# Substitutions in a nanobody designed against a DUF2950 protein

The target was a DUF2950 domain-containing protein from Paraburkholderia.

Target sequence: MMGQDASPDDAYHGYHYRILSAQGPHAPGGARSYVQQDMLTEGFALIAWPADYGKTGLTTFIVNQDGQLYQKNLGRQTARVAESIRSFDPDSSWQNVVP

Starting nanobody, numbered sequentially like the target: QVQLVESGGGLVQAGGSLRLSCAVSGRTSDILIDGWFRQAPGKEREFVAGIEVATGSTYVADSAKGRFTISRDNAKNSVYLQMDSLKPEDTALYYCAALLLFREPRTGIPVLAFYWGQGTQVTVSS

Backbone model:
């Protein structure tokens, strides 16, 4: 059973994740809330980050419902930075992950 | 290798009900979110409903709220969309989707990816 606790022992394959409820100006369609109409009415996004930076991974991912996937190395403070990220906003510092 | 197979589509009168099913096989322990999307002719694919596997939390698009309910049978790795009070504008090809997070077996590299079914047609007559 996979848990949702933020500890490294409860992570999905060494990664934590969280649903993002908004997108920023660098997303297709510009900045908007996904929850303006009660729930994820226009889509959803997700952020995934290493549970133990340096041991379980170096890169953080963001993805929206259309499968637009980006990655970025948030550095040694990855967990803190990822927990502060509230929107899918792939500016030029994020690298598009092409299949 | 993940496969999603939809079933339960068909022709139904306005006001009627249908229940869509999606059987998911393969990397089922890696699924974070299961969902349903739809695409009507000449329109972009749109989100309908989603369920987070770990918590059971559900999300339903405004156009479907109060009428559609998503649920998941974790033992069978199946996801369902109960559609009630159907309208002609609900006519579309309905896709099951899964968002997975896993490690590539040969490299150990983390992968976050969507996988899609082939779709099942829902047609609502007036």
């Amino acid at each position: 059973m996979m848990g949702q606790d933020a500890s490294p022992d409860d992570a999905y394959h060494g990664y934590h994740y969280r649903i993002l409820s908004a997108q920023g100006p660098h997303a297709p369609g510009g900045a908007r809330s996904y929850v303006q109409q009660d729930m994820l009415t226009e889509g959803f996004a997700l952020i995934a980050w290493p549970a133990d930076y340096g041991k379980t991974g170096l890169t953080t991912f963001i993805v929206n419902q259309d499968g637009q996937l980006y990655q970025k190395n948030l550095g040694r403070q990855t967990a803190r930075v990822a927990e502060s990220i509230r929107s899918f906003d792939p500016d030029s510092s994020w690298q598009n992950v092409v299949p | 290798q993940v496969q999603l197979v939809e079933s339960g589509g068909g022709l139904v009168q306005a006001g009627g009900s249908l229940r869509l099913s999606c059987a998911v096989s393969g990397r089922t322990s890696d699924i974070l979110i299961d969902g349903w999307f739809r695409q009507a002719p000449g329109k972009e694919r749109e989100f309908v409903a989603g369920i987070e596997v770990a918590t059971g939390s559900t999300y339903v698009a405004d156009s479907a709220k109060g009428r559609f309910t998503i649920s998941r049978d974790n033992a069978k790795n199946s996801v369902y969309l109960q559609m009630d009070s159907l309208k002609p504008e609900d006519t579309a090809l309905y896709y099951c989707a899964a968002l997975l997070l896993f490690r590539e077996p040969r490299t150990g590299i983390p992968v976050l990816a969507f996988y899609w079914g082939q779709g099942t047609q829902v047609t609502v007559s007036s």

All structures and binding outcomes were computed, and none was tested experimentally.

## Trial 1

The binder received p.Glu52Leu in CDR2 and p.Leu112Trp in CDR3. Glu52 had hydrogen-bonded to target Tyr17, and Leu112 had rested against target Leu46, Val63 and Leu69. The pair was expected to weaken the complex greatly. No reliable binding geometry emerged, possibly reflecting a lost polar group or crowding by tryptophan. The starting nanobody remained the parent sequence.

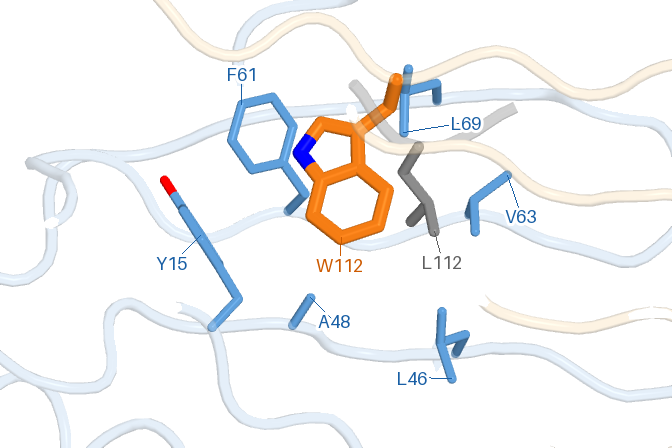
Binder p.Leu112Trp (old side chain gray, new orange) near target Leu46, Val63 and Leu69 (blue). Each close-up shows one of several predicted models, with close polar atoms joined by dashes; the description keeps to bonds found in a majority of the models.

## Trial 2

In CDR2, p.Ala54Arg and p.Tyr59Ile replaced residues that had grazed target Tyr17 and contacted target Leu40, respectively. The variant was a stronger predicted binder and became the parent sequence. Arg54 hydrogen-bonded to the target's Asp10 backbone and lay against its Tyr17, while Ile59 met target Leu40 and Phe44. Either arginine's reach or isoleucine's hydrophobic fit could have helped.

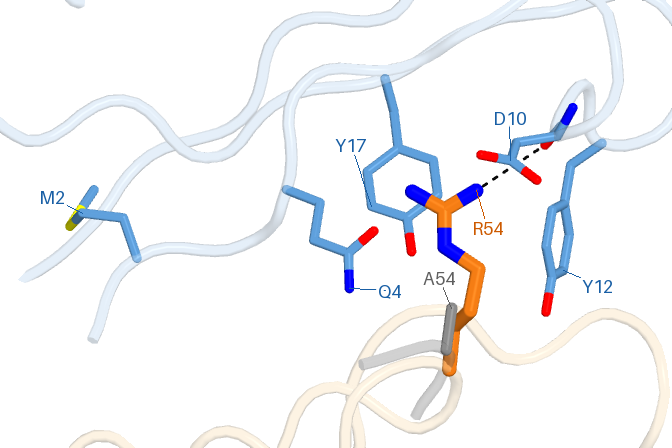
Binder p.Ala54Arg near target Asp10, Tyr12 and Tyr17.

## Trial 3

CDR3 received p.Leu101Ile and p.Arg103Phe. Leu101 had touched target Tyr12 and Tyr15, and Arg103 had hydrogen-bonded to the target backbone at His13 and Thr56. The modeled binder greatly underperformed the parent sequence. Its placement was uncertain, perhaps because phenylalanine cannot donate arginine's hydrogen bonds.

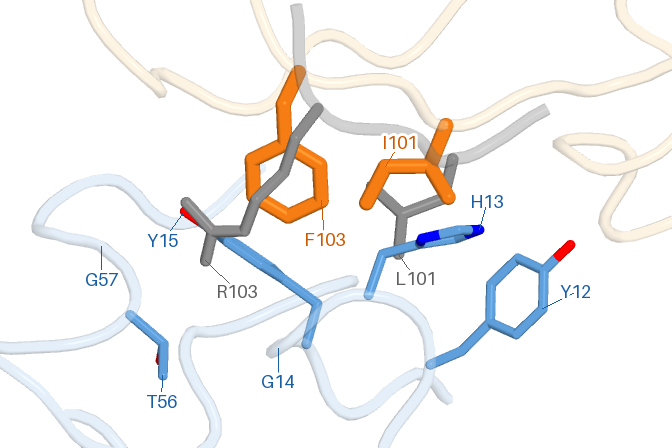
Binder p.Arg103Phe and p.Leu101Ile near target Tyr12, His13, Tyr15 and Thr56.

## Trial 4

This trial combined p.Thr58Leu in CDR2 with p.Pro110Ala in CDR3. Thr58 had brushed target Met1, and Pro110 had contacted target Tyr15 and Phe61. So edited, the nanobody was predicted to bind more strongly, and both substitutions were kept. Leu58 made no persistent contact and Ala110 retained only target Tyr15, so the contacts did not explain the gain.

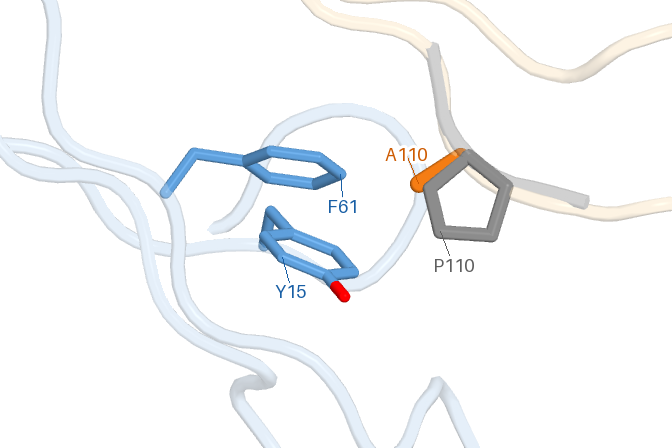
Binder p.Pro110Ala near target Tyr15 and Phe61.

## Trial 5

Substitution p.Asp30Tyr replaced a CDR1 hydrogen-bond partner of target His13, while p.Ile59Tyr replaced the isoleucine against target Leu40 and Phe44. The pair was expected to weaken the complex and was dropped. Tyr30 formed a backbone hydrogen bond with target Tyr12 but merely touched His13. Tyr59 traded target Phe44 for Ile19, suggesting that its ring fitted differently from isoleucine.

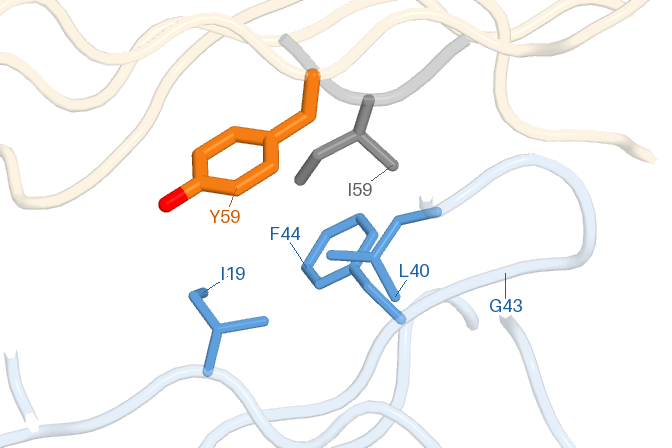
Binder p.Ile59Tyr near target Ile19, Leu40 and Phe44.

## Trial 6

Substitutions p.Arg54Ser and p.Arg103Pro removed arginines bonded to the target backbone, the former at Asp10 and the latter at His13 and Thr56. Against the parent sequence, this was a far weaker predicted binder. Ser54 hydrogen-bonded to target Tyr17 and Pro103 touched target His13, apparently poor compensation for the lost backbone bonds.

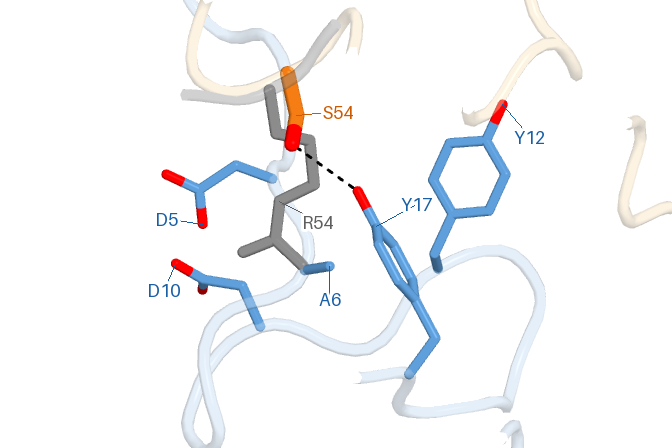
Binder p.Arg54Ser near target Asp10, Tyr12 and Tyr17.

## Trial 7

Next came p.Leu32Gln in CDR1 and p.Ile59Val. Leu32 had contacted target Tyr17 and Leu46, and Ile59 target Leu40 and Phe44. The modeled binder fell far short of the parent sequence. Val59 kept its partners, but Gln32 disengaged and binder Leu112 lost target Leu46. A polar amide probably suited this hydrophobic surface poorly.

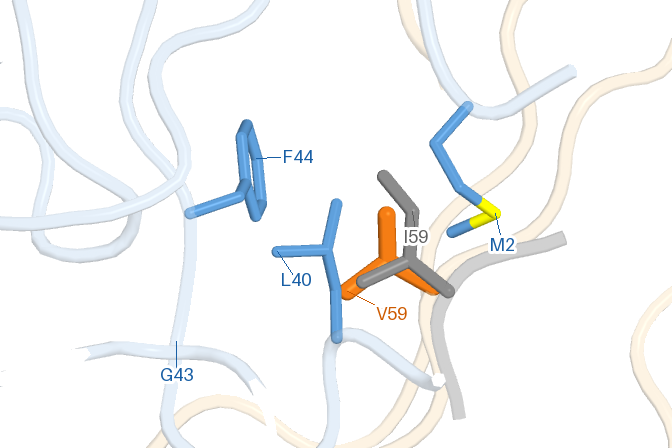
Binder p.Ile59Val near target Leu40 and Phe44.

## Trial 8

The binder received p.Asp30Glu and p.Leu112Phe. Asp30 had bonded to target His13, and Leu112 had nestled among target Leu46, Phe61, Val63 and Leu69. The edited nanobody was predicted to bind much less strongly. Glu30 exchanged its hydrogen bond for a backbone bond to target Tyr12, Phe112 traded target Val63 for Ala48, and binder Leu32 lost target Leu46. The ring may have disturbed neighboring packing.

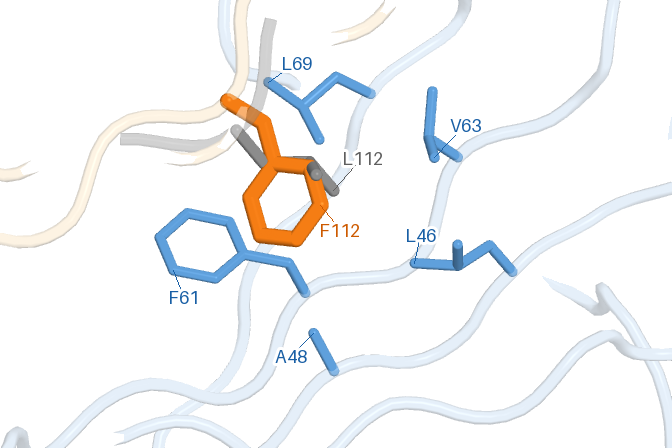
Binder p.Leu112Phe near target Leu46, Ala48, Phe61 and Val63.

## Trial 9

Substitutions p.Ile59Phe and p.Leu112Tyr introduced rings where aliphatic side chains had met the target's Leu40–Phe44 patch and its Val63 cluster, respectively. They were expected to weaken the complex severely. No dependable arrangement was found, consistent with both sites preferring smaller side chains.

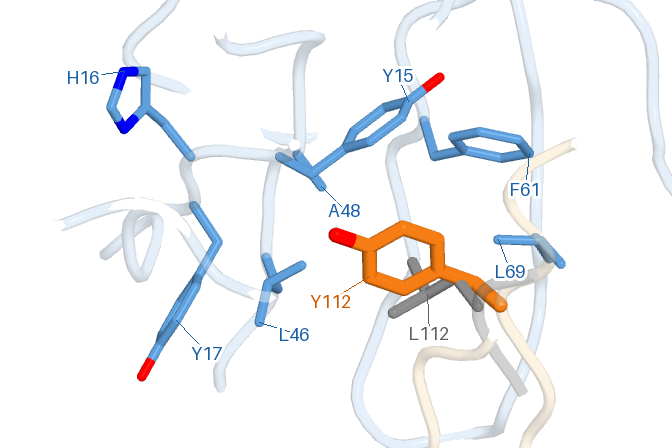
Binder p.Leu112Tyr near target Leu46, Phe61 and Leu69.

## Trial 10

CDR3 received p.Leu99Phe and p.Phe102Ile. Leu99 had contacted target Leu46 and Val63, whereas Phe102 had only skimmed target His13. The variant was a much weaker predicted binder than the parent sequence. Phe99 swapped target Leu46 for Phe44, and Ile102 made no lasting contact. Binder Leu32 and Phe114 lost target Leu46 and Val63, respectively, suggesting that the ring displaced its neighbors.

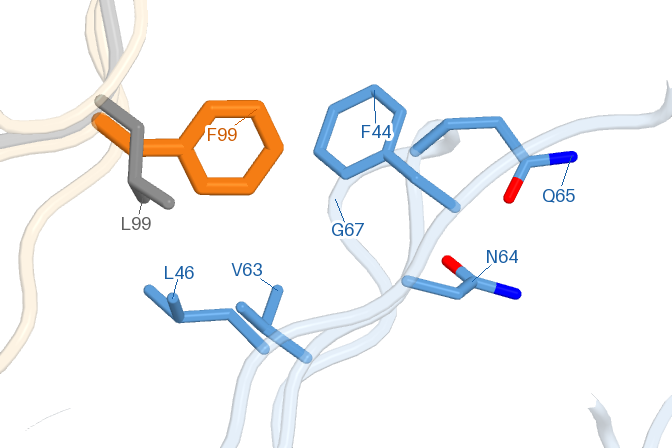
Binder p.Leu99Phe near target Phe44, Leu46 and Val63.

## Trial 11

This trial paired p.Arg54Ser with p.Ile59Tyr. Arg54 had engaged target Asp10, Tyr12 and Tyr17, and Ile59 target Leu40 and Phe44. The modeled binder underperformed the parent sequence. Ser54 bonded only to target Tyr17 and Tyr59 touched only target Ile19, so lost packing at either position may have contributed.

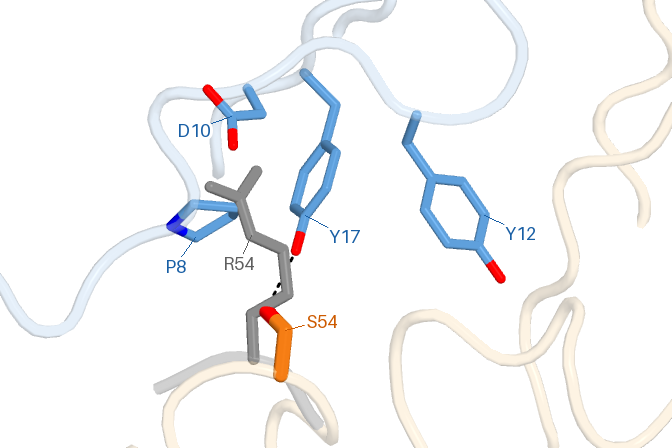
Binder p.Arg54Ser near target Pro8, Asp10, Tyr12 and Tyr17.

## Trial 12

Substitution p.Glu52Lys reversed the charge of a residue bonded to target Tyr17, while p.Leu112Val shortened the leucine in the target's Val63 cluster. The nanobody was then predicted to bind far less strongly. Lys52 gained a salt bridge to target Asp10 but lost the tyrosine hydrogen bond. Val112 lost target Leu46 and Val63, probably for lack of reach.

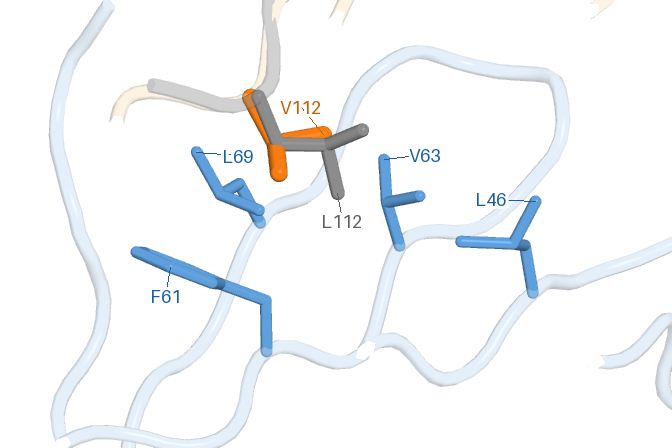
Binder p.Leu112Val near target Leu46, Phe61, Val63 and Leu69.

## Trial 13

Substitutions p.Leu32Ala and p.Ile59Tyr altered the leucine against target Tyr17 and Leu46 and the isoleucine against target Leu40 and Phe44. A much weaker complex was expected. Tyr59 added target Ile19, but neither Ala32 nor binder Leu112 reached target Leu46, which may have left a hydrophobic gap.

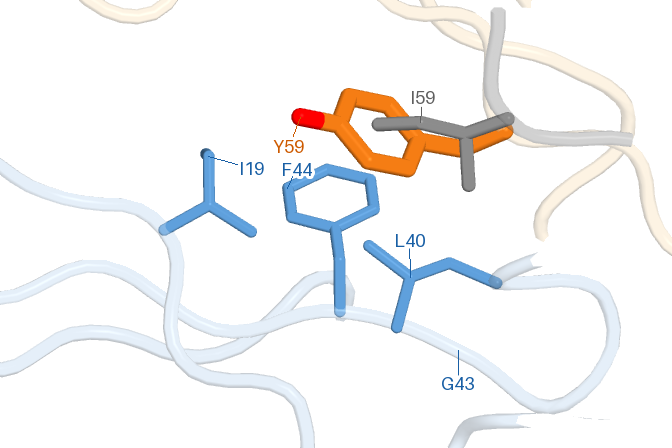
Binder p.Ile59Tyr near target Ile19, Leu40 and Phe44.

## Trial 14

The parent sequence, unchanged since trial 4, received p.Asp34Ser in CDR1 and p.Phe114Tyr in CDR3. Asp34 had lacked a stable target contact, and Phe114 had touched target Val63, Gln65 and Gly67. The variant was a stronger predicted binder and was carried forward. Tyr114 hydrogen-bonded to the target's Gln65 backbone and stayed against its Gly67. The added hydroxyl plausibly helped, although Ser34, still out of contact, could have acted indirectly.

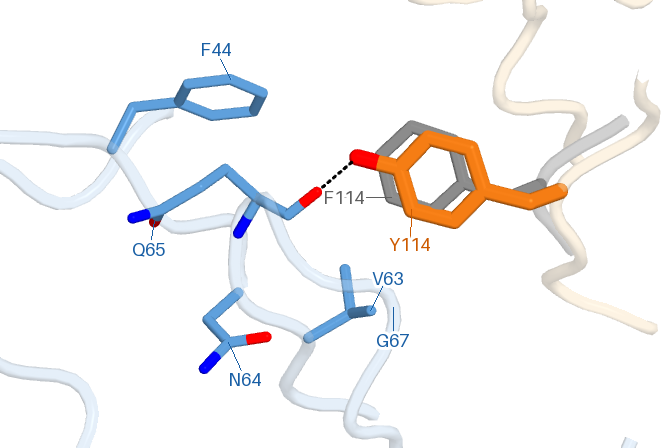
Binder p.Phe114Tyr near target Val63, Gln65 and Gly67.

## Trial 15

Next came p.Asp30Ser and p.Tyr114Leu. Asp30 had hydrogen-bonded to target Tyr12 and His13, and Tyr114 to the target's Gln65 backbone. The modeled binder underperformed the new parent sequence. Both replacements only brushed the target, probably because serine was too short and leucine lacked a hydroxyl.

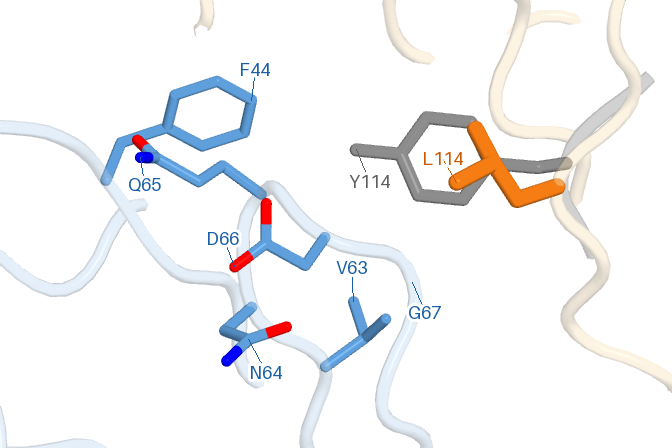
Binder p.Tyr114Leu near target Gln65, Asp66 and Gly67.

## Trial 16

Substitution p.Ala110Gly removed a methyl group beside target Tyr15, and p.Tyr114Phe removed the hydroxyl at target Gln65. With both, the nanobody was predicted to bind much less strongly. Gly110 scarcely reached the target, while Phe114 contacted target Phe44, Val63, Gln65 and Gly67 without hydrogen bonding. Broader packing apparently failed to offset the missing bond, the missing methyl or a looser loop.

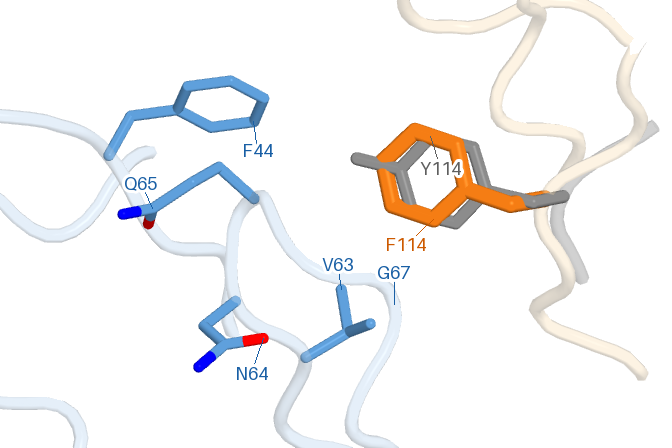
Binder p.Tyr114Phe near target Phe44, Val63, Gln65 and Gly67.

## Trial 17

This trial combined p.Ile31Leu in CDR1 with p.Arg103Gly. The Ile31 backbone had bonded to target Tyr12, and Arg103 to target His13 and Thr56. The pair was expected to weaken the complex greatly. Leu31 preserved its bond while Gly103 lost contact, making arginine's removal the likelier cause.

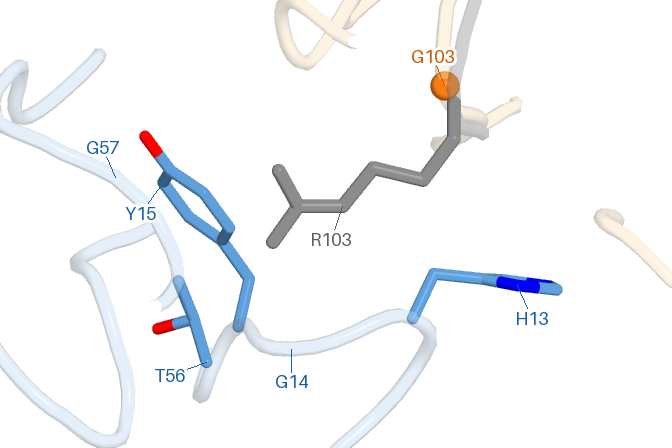
Binder p.Arg103Gly near target His13 and Thr56.

## Trial 18

The binder received p.Leu32Glu and p.Arg103Tyr. Leu32 had touched target Tyr12, Tyr17 and Leu46, and Arg103 had bridged target His13 and Thr56. The variant was a far weaker predicted binder than the parent sequence. It could not be placed reliably, perhaps owing to a charge on a hydrophobic surface or the loss of arginine's bonds.

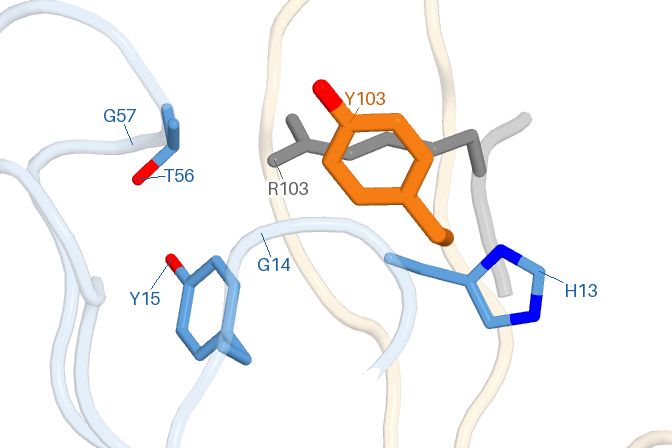
Binder p.Arg103Tyr near target His13 and Thr56.

## Trial 19

Substitutions p.Glu52Ala and p.Leu101Phe replaced the glutamate bonded to target Tyr17 and the leucine against target Tyr12 and Tyr15. The modeled binder greatly underperformed the parent sequence. Phe101 added target His13 and Phe61, but Ala52 disengaged and binder Arg54 lost its bond to target Asp10. The polar losses may have outweighed the extra packing.

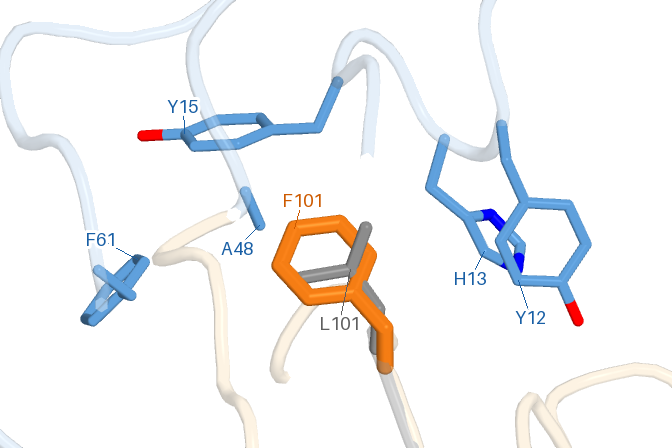
Binder p.Leu101Phe near target Tyr12, His13, Tyr15 and Phe61.

## Final design and target preferences

The best design came from trial 14 and was predicted to bind far better than the starting nanobody. It carried p.Asp34Ser, p.Ala54Arg, p.Thr58Leu, p.Tyr59Ile, p.Pro110Ala and p.Phe114Tyr, and its interface was modeled with confidence.

Final sequence: QVQLVESGGGLVQAGGSLRLSCAVSGRTSDILISGWFRQAPGKEREFVAGIEVRTGSLIVADSAKGRFTISRDNAKNSVYLQMDSLKPEDTALYYCAALLLFREPRTGIAVLAYYWGQGTQVTVSS

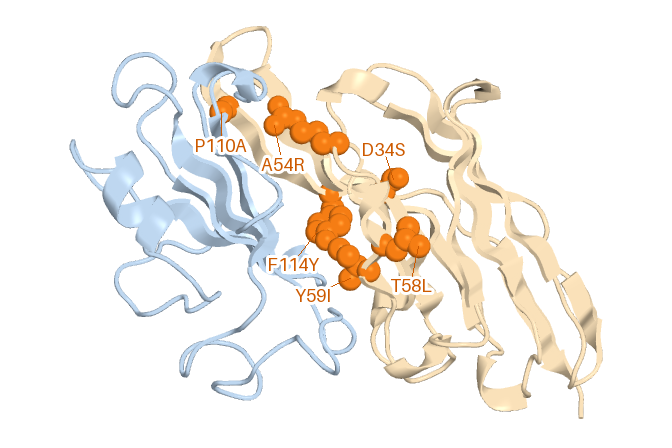
The final complex, with the target pale blue, the binder pale orange and substituted side chains as orange spheres.

The predictions favored medium-sized aliphatic side chains against the target's hydrophobic surface. Binder Leu32 covered target Tyr12, Tyr17 and Leu46, binder Ile59 met target Leu40 and Phe44, and binder Leu99 and Leu112 surrounded target Val63. Binder Leu101 and the smaller Ala110 rested on target Tyr15.

Around this core, the models favored hydrogen bonds from binder Asp30 and Glu52 to target His13 and Tyr17, respectively. They also favored long donors that reached the target backbone: binder Arg54 at target Asp10, binder Arg103 at target His13 and Thr56, and binder Tyr114 at target Gln65.

Because substitutions came in pairs, these individual preferences remained inferences. The predictions argued against binders with aromatic rings at positions 59, 99, 101 or 112, shortened side chains at 32, 110 or 112, polar residues at 32, or replacements of the hydrogen-bonding residues, particularly Arg103.